Scientist: The target is a NUDIX domain-containing protein from Chloroflexota: MNVKNLSIRPYLYPRAISWKRTMARLMYLPGMEWAMRLGVKMVVPRHRVGVALVALDDENRVFLLRHVFHPAAPWGLPAGWLERKESPADGILRELREETGLTAVLGQPLSIEYSDIANHIGIVYTGQIQPGTPQLSREILAAEWFPVDQIPDDVLPFTRDMIETAVTMKCEGAL

The starting binder is: MLEEFKSMSRKEQKAFYKELMRQMLAAHDAGEEPSDELIEAFEEIIAYAAENDPDLFLFIYFTR

Co-folded model of the target and the binder:
């Protein structure tokens, strides 16, 4: 039968609905979870995480390490980078052990620091170092306890800022 | 030297700083005093980062 006066009307195209159903069914295929996990690793930004410890004793002394690497400001907190599959708490305890052979009981995180330029996060814990004899790593020249009002002048600003924050929070918690 | 350092890419800056760390540790392991040039390089970079580059400063602080 010949069509003489056709209007220019498009048909509805159920293909748009069909591709959505096809995509939904693909999400249940074996291995799709693995493919999604791989895609997340490629797209989601990663951050390096540094960890540090402000260890205060009952006499308001802070534990500092003298590092070989920072000759103008060698005194600093026990610190280091987090490793793969390591919690921040486990990371700082590992760093303390590697640097000094000591252990600690951690308190709450004191501070979380962020740099938006290179995706670095710093997590600073409070804690109390357990009794023991230090066994210093080769990059640690000394380990000493300092009254918080007699911190060496040769510390990095971050170290001084974190000690002051910890002292302030301790005083507020004691009130 | 600081101006040359500031002109480097971030990757180059991190590598340069790690080389300074290697030299400092090597001098310490040999029982030698580090050179004045090495000490000055550390001091200039750390002071620069502390005032002007918080990302670099965090890298410096946590790299052991």
């Amino acid at each position: 039968m010949n069509v003489k006066n056709l209007s220019i009307r498009p048909y509805l195209y159920p293909r748009a609905i069909s591709w959505k159903r096809t995509m939904a069914r693909l999400m249940y295929l074996p291995g799709m979870e693995w493919a999604m996990r791989l895609g997340v690793k490629m797209v989601v930004p990663r951050h390096r995480v540094g960890v540090a410890l402000v260890a205060l004793d009952d006499e308001n002394r802070v534990f500092l390490l003298r590092h070989v690497f920072h000759p103008a400001a060698p005194w600093g907190l026990p610190a280091g980078w987090l490793e793969r599959k390591e919690s921040p708490a486990d990371g700082i305890l590992r760093e303390l052990r590697e640097e000094t052979g000591l252990t600690a009981v951690l308190g709450q995180p004191l501070s979380i620091e962020y740099s938006d330029i290179a995706n670095h996060i710093g997590i600073v814990y409070t804690g109390q170092i357990q009794p023991g004899t230090p066994q210093l790593s080769r990059e640690i020249l000394a380990a000493e306890w300092f009254p918080v009002d007699q911190i060496p002048d040769d510390v990095l600003p971050f170290t001084r800022d974190m000690i002051e924050t910890a002292v302030t929070m301790k005083c507020e918690g004691a009130l | 030297m600081l101006e040359e350092f500031k002109s480097m890419s971030r990757k180059e800056q991190k590598a340069f700083y790690k080389e300074l760390m290697r030299q400092m540790l090597a001098a310490h392991d040999a029982g030698e005093e580090p050179s004045d040039e090495l000490i000055e390089a550390f001091e200039e970079i750390i002071a620069y980062a502390a005032e002007n580059d918080p990302d670099l400063f965090l890298f410096i602080y946590f790299t052991r």

Colleague: All structures and binding effects here are model predictions, so experiments might show otherwise.

Scientist: The first candidate puts valine in place of the binder's Phe42, which packs on target Pro71, and isoleucine in place of Tyr61, which touches target Leu156 and Phe158 and hydrogen-bonds to Thr159. Does predicted binding improve, suffer or hold?

Colleague: It likely suffers, and no reliable pose emerges. Losing aromatic bulk may matter, but the two mutations can't be separated. The starting design remains the current lead.

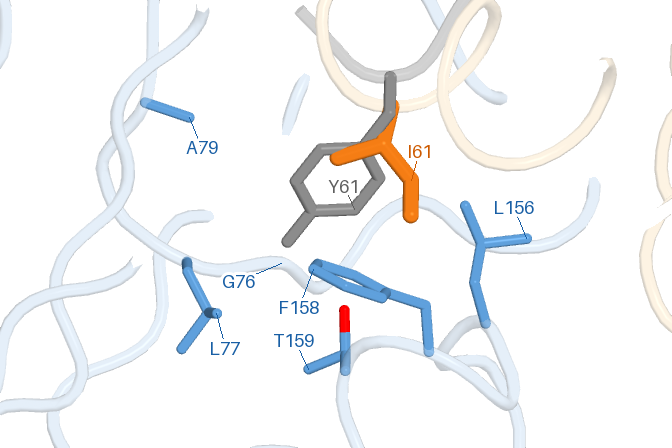
Isoleucine in place of Tyr61 near target Leu156, Phe158 and Thr159, with the old side chain gray, the new one orange and target residues blue. These views use one predicted model apiece and draw its polar contacts as dashes; some don't hold up in repeat predictions, and the text doesn't count them.

Scientist: What is your verdict on alanine in place of Leu58, which rests against target His120?

Colleague: Unfavourable; predicted binding goes down, and the model cannot place the binder with confidence. Shrinking this side chain may be costly in these particular surroundings. We keep the current lead.

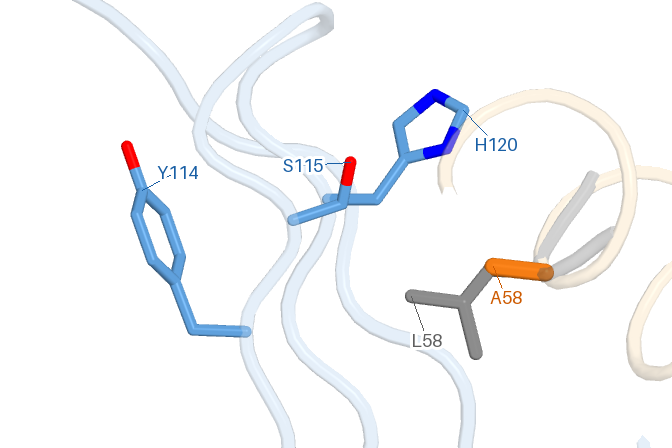
Alanine in place of Leu58, overlaid on the earlier pose, near target His120.

Scientist: Lys14 sits close to target Arg48. Should glutamate in its place be avoided?

Colleague: No, it boosts predicted binding and is carried forward. Glu14 forms a salt bridge with Arg48, and binder Tyr17 now meets target His70. Turning repulsion between positive charges into attraction probably explains the gain.

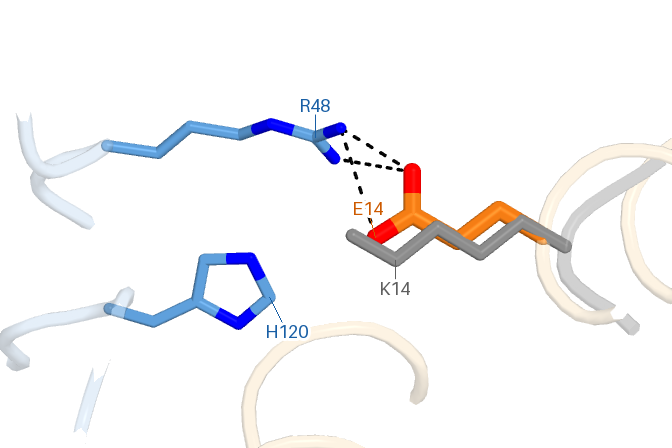
Glutamate in place of Lys14, with target Arg48 and His120.

Scientist: Next comes glutamate in place of Asp29, which salt-bridges target Arg138, with alanine again in place of Leu58, beside target His120. True or false: this costs predicted binding.

Colleague: False; it gains, and both mutations stay. Glu29 keeps the bridge and Ala58 still touches His120, though some contacts elsewhere disappear, including Tyr17's. Alanine's effect may depend on context, since Glu14 and Glu29 are now present, but the contacts don't explain the reversal.

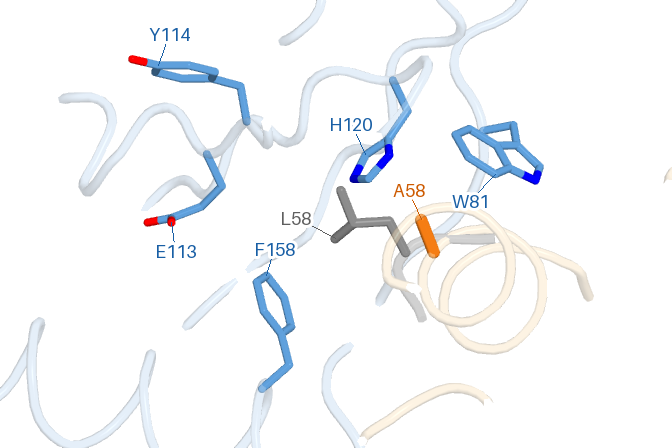
Alanine in place of Leu58, with target Trp81, His120 and Phe158.

Scientist: Take asparagine in place of His28, which contacts target Val68 and Leu141, and threonine in place of Ala50, which has no steady partner. Is predicted affinity lower than the current lead's?

Colleague: No, it is higher, and both are adopted. Asn28 touches only Val68, while Thr50 reaches target Pro157. That added packing may help, though neither mutation appears alone.

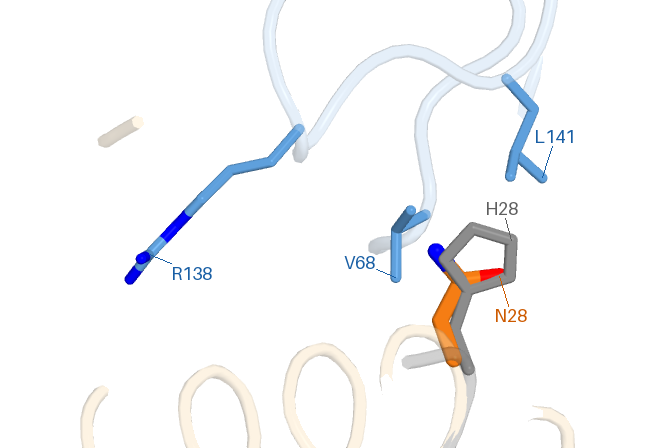
Asparagine in place of His28, with target Val68, Arg138 and Leu141.

Scientist: Estimate the effect of serine in place of Glu14, valine in place of Ile39 and leucine in place of Phe57. The old residues respectively bridge target Arg48, touch Pro71, and pack on Leu156 and Phe158.

Colleague: They likely impair binding, so we leave them behind. Val39 still meets Pro71, but Ser14 has no lasting contact and Leu57 only grazes Leu156. The lost bridge and thinner hydrophobic packing are both plausible causes.

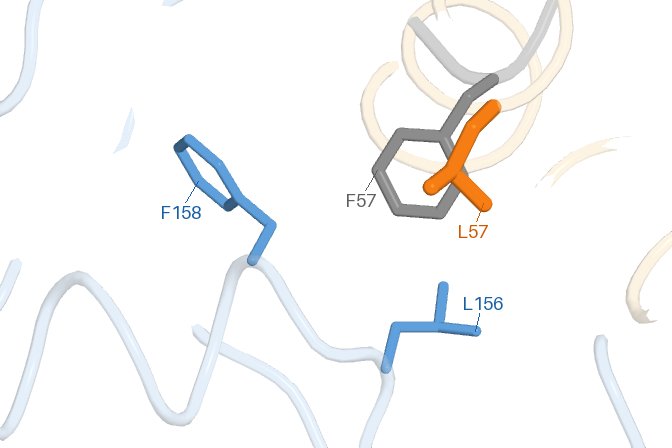
Leucine in place of Phe57, with target Leu156 and Phe158.

Scientist: How would you judge leucine in place of Met21, which lies against target Phe69?

Colleague: Very unfavourable; predicted binding falls sharply, and methionine stays. Leu21 still touches Phe69, as binder Phe42 and Arg64 now do, while Tyr61 loses target Ala79. Branched leucine may fit less easily than flexible methionine, but the contacts hardly explain so large a drop.

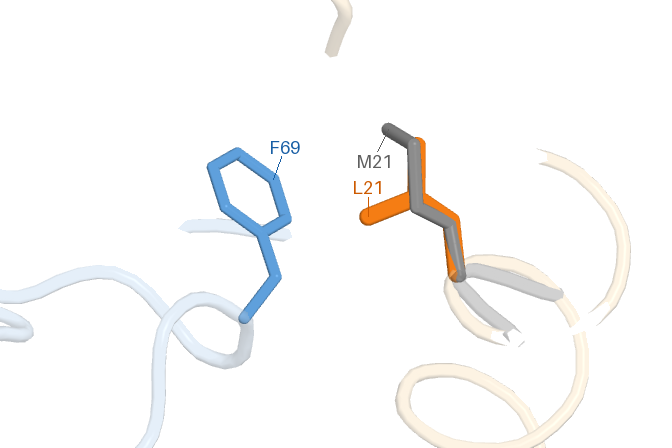
Leucine in place of Met21 beside target Phe69, with the old binder overlaid on the new pose.

Scientist: Met24 packs on target Val68 and Pro71. Should we avoid lysine in its place?

Colleague: Yes, computed binding drops, so Met24 remains. Lys24 touches Val68 and hydrogen-bonds to its backbone, but loses Pro71. The new bond may not repay the cost of bringing a charge onto a nonpolar patch.

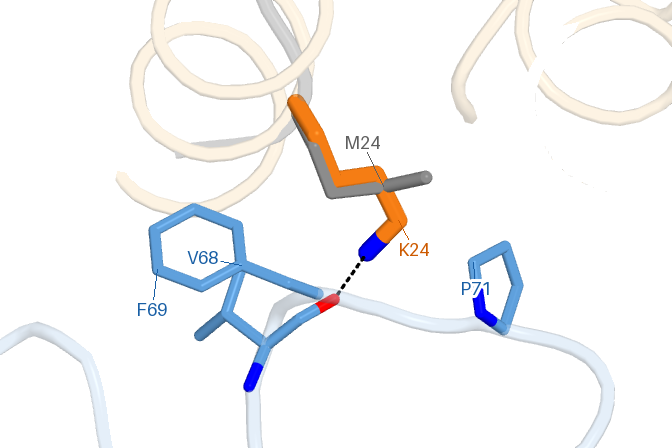
Lysine in place of Met24, with target Val68, Phe69 and Pro71.

Scientist: Now threonine in place of Ile39, which contacts target Pro71, and asparagine in place of Glu43, which contacts target Ala72. True or false: some predicted binding is lost.

Colleague: False; it rises, and this becomes the current lead. Thr39 keeps the Pro71 contact, and Asn43 hydrogen-bonds to Ala72's backbone. A short, neutral amide seems suited to this loop, although the credit could be shared.

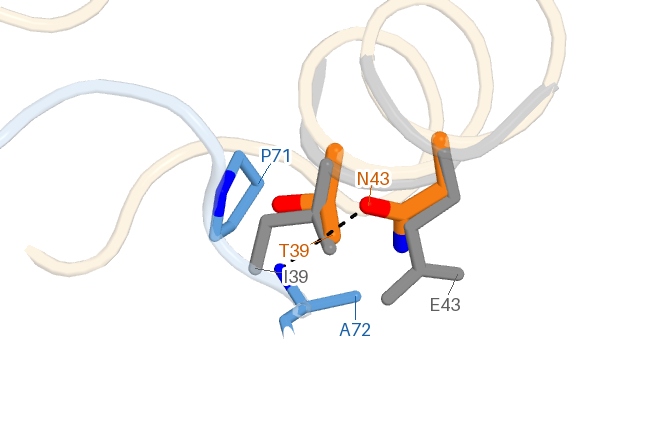
Asparagine in place of Glu43 and threonine in place of Ile39, with target Pro71 and Ala72.

Scientist: Consider leucine in place of Phe42, glutamine in place of Asp55 and valine in place of Ile60. Phe42 touches target Pro71; Asp55 touches target Ala118 and hydrogen-bonds to Asn119 and His120; Ile60's backbone bonds to target His70. Does less predicted affinity remain?

Colleague: No, more, and all three carry forward. Leu42 and Val60 preserve those contacts, while Gln55 keeps only Ala118. Binder Leu25 gains target Glu139, but Met24 leaves Pro71. These changes offer no clear reason for the improvement.

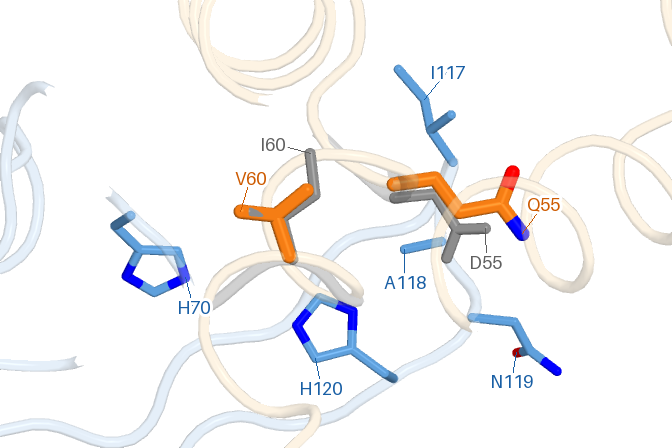
Glutamine in place of Asp55 and valine in place of Ile60, with target His70, Ala118, Asn119 and His120.

Scientist: What do you expect from tryptophan in place of Asn43, which bonds to target Ala72's backbone, and arginine in place of Thr63, which hydrogen-bonds to target Trp81?

Colleague: Binding is likely much impaired, with no trustworthy pose, so neither is kept. Both replace small hydrogen-bonding side chains with large ones, and either could crowd the interface.

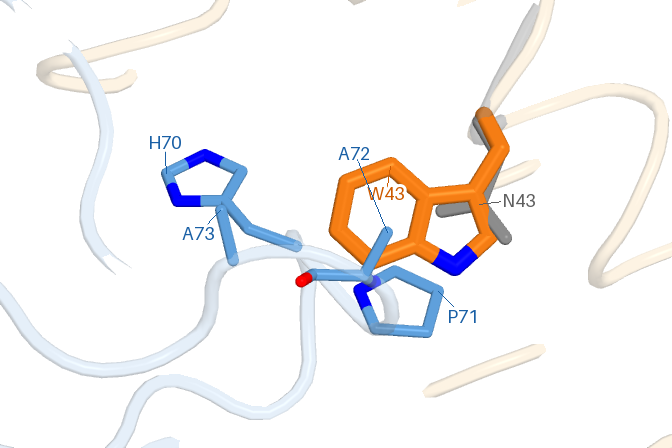
Tryptophan in place of Asn43, overlaid on the earlier pose, near target Pro71 and Ala72.

Scientist: Your verdict on alanine in place of Pro54, which brushes target Ile117, and proline in place of Ala58, against target His120?

Colleague: Strongly unfavourable; expected binding plunges and the pose is uncertain. Proline lacks the backbone hydrogen that a helix needs, so at 58 it may distort the binder's fourth helix. Removing Pro54 could also contribute. The current lead stands.

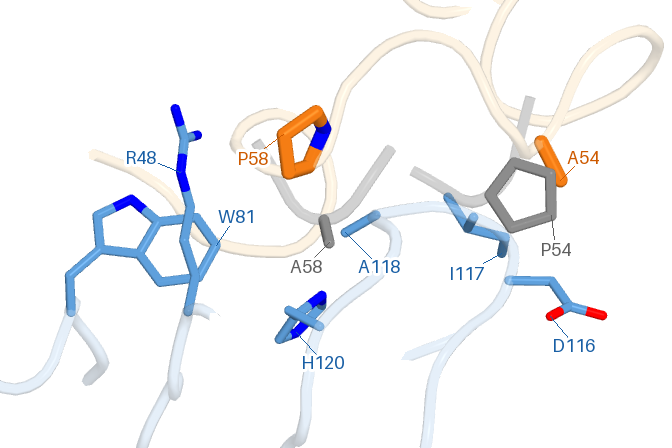
Proline in place of Ala58 and alanine in place of Pro54, with target Ile117 and His120.

Scientist: Should we steer clear of leucine in place of Ile46, which packs on target His70, together with aspartate in place of Gln55, which packs on target Ala118?

Colleague: Not necessarily; the prediction is about neutral, so the current lead stays. Leu46 adds target Leu156, and Asp55 regains its bond to target Asn119's backbone. Extra contacts evidently need not mean a better prediction.

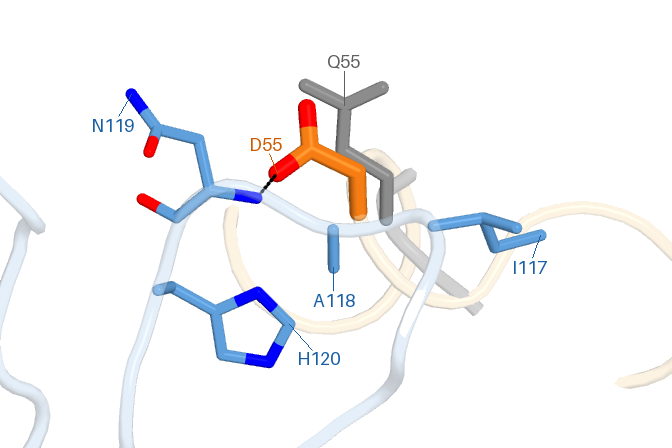
Aspartate in place of Gln55, with target Ala118, Asn119 and His120.

Scientist: Tyr61 now packs on target Ala79, Leu156 and Phe158, and hydrogen-bonds to Thr159 and Leu77's backbone. True or false: isoleucine in its place, alone this time, costs predicted binding.

Colleague: True, and tyrosine stays. Ile61 keeps Leu156 and Phe158 but loses Ala79 and the hydrogen bonds. It supplies hydrophobic surface, but probably misses tyrosine's reach and hydroxyl.

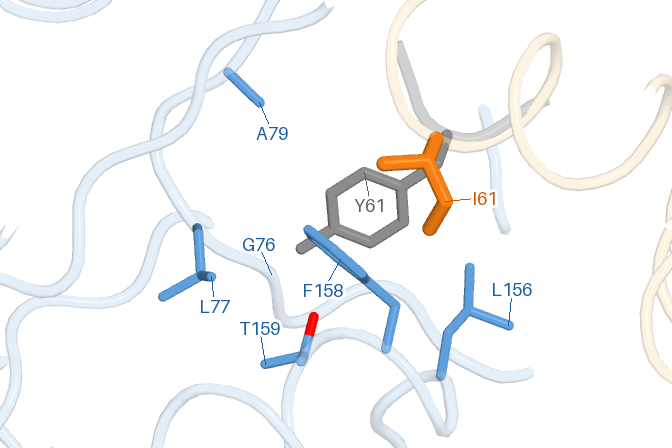
Isoleucine in place of Tyr61, with target Leu77, Ala79, Leu156, Phe158 and Thr159.

Scientist: With leucine in place of Tyr61, facing those same partners, is modelled affinity below the current lead's?

Colleague: Yes, so it is dropped too. Leu61 touches only target Phe158, and binder Phe62 loses its own contact there. Both aliphatic replacements fall short, suggesting that this site favors a ring with a hydrogen-bonding tip.

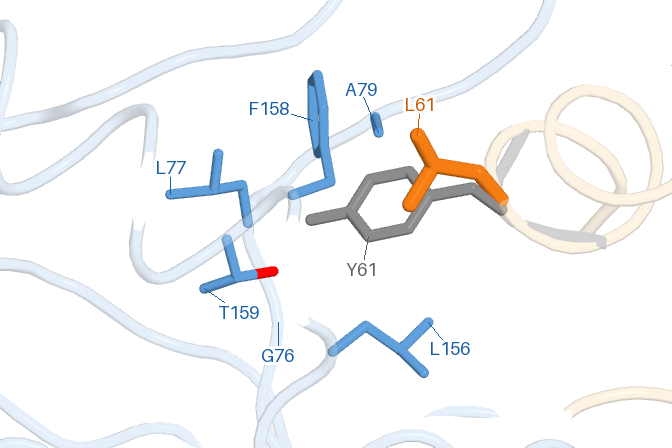
Leucine in place of Tyr61, with target Leu156, Phe158 and Thr159.

Scientist: Estimate tryptophan in place of Glu14, lysine in place of Glu29 and glutamine in place of Arg64. The old residues salt-bridge target Arg48, Arg138 and Glu99, respectively. Arg64 also hydrogen-bonds to target His67 and the Leu77 and Ala79 backbones.

Colleague: They likely weaken binding, and none is adopted. Trp14 finds no stable partner, Lys29 puts positive charge beside Arg138, and Gln64 retains only His67. Lost charge pairing is the probable cause, though each mutation's share is unknown.

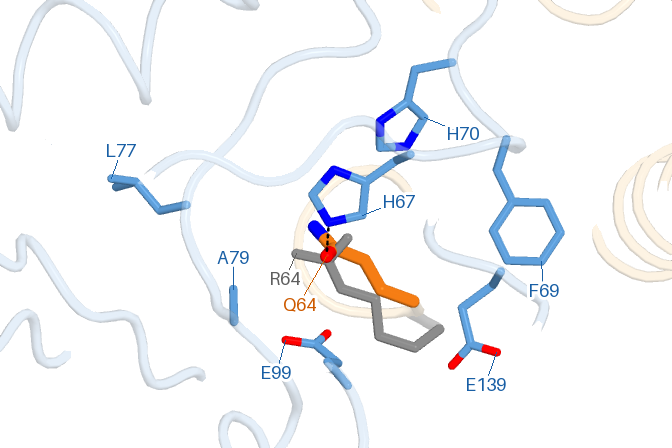
Glutamine in place of Arg64, with target His67, Leu77, Ala79 and Glu99.

Scientist: How do you rate leucine in place of Met24, methionine in place of Leu25 and isoleucine in place of Phe62? Met24 touches target Val68; Leu25 touches target Arg138 and Glu139; Phe62 covers target Gly50, Val51, Ala79, Gly80, Trp81 and Phe158.

Colleague: Highly unfavourable; predicted binding falls steeply, without a dependable pose, and we keep none. A flat ring may suit that glycine-rich strand surface better than branched isoleucine, but the other mutations could matter too.

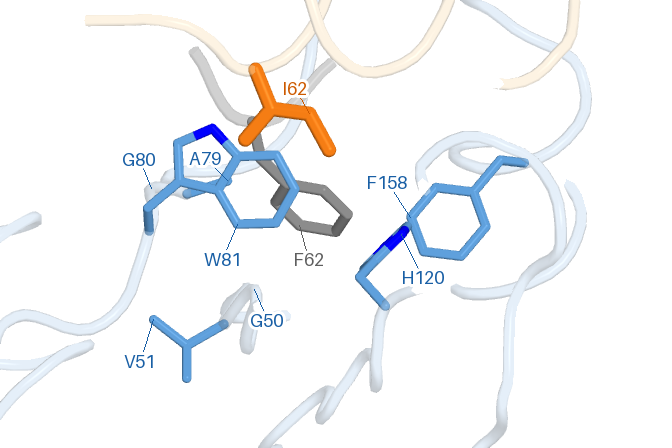
Isoleucine in place of Phe62, with target Gly50, Val51, Ala79, Gly80 and Trp81.

Scientist: Which design comes out best overall?

Colleague: The candidate that introduced Leu42, Gln55 and Val60, on top of Glu14, Asn28, Glu29, Thr39, Asn43, Thr50 and Ala58. It is predicted to bind far better than the start, with a confidently modelled interface.

Its sequence is: MLEEFKSMSRKEQEAFYKELMRQMLAANEAGEEPSDELTEALNEIIAYATENDPQLFAFVYFTR

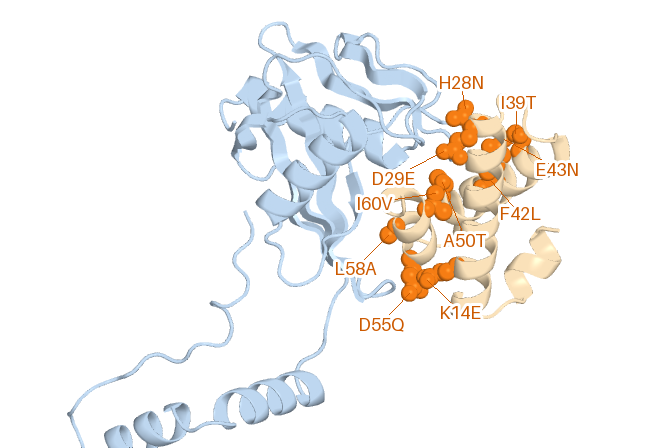
The final complex, with the target pale blue, the binder pale orange and side chains that differ from the start as orange spheres.

Scientist: So what does this target want from a binder?

Colleague: The predictions favor an aromatic core of binder Phe57, Tyr61 and Phe62, covering target Leu156, Phe158 and the strands around Gly50 and Gly80, with tyrosine's hydroxyl available for hydrogen bonding. Around it they favor complementary charges: Glu14 opposite target Arg48, an acid at 29 opposite Arg138, and Arg64 opposite Glu99. The target loop from Val68 to Ala72 suits methionine at binder positions 21 and 24 and a small hydrogen-bonding residue at 43, while Thr63 serves target Trp81.

They disfavor positive charge facing those arginines, lysine at 24, leucine at 21 and aliphatic replacements for Tyr61. With less certainty, because these mutations come in groups, they also argue against losing the rings at 57 and 62, adding bulk at 43 and 63, and placing proline at 58.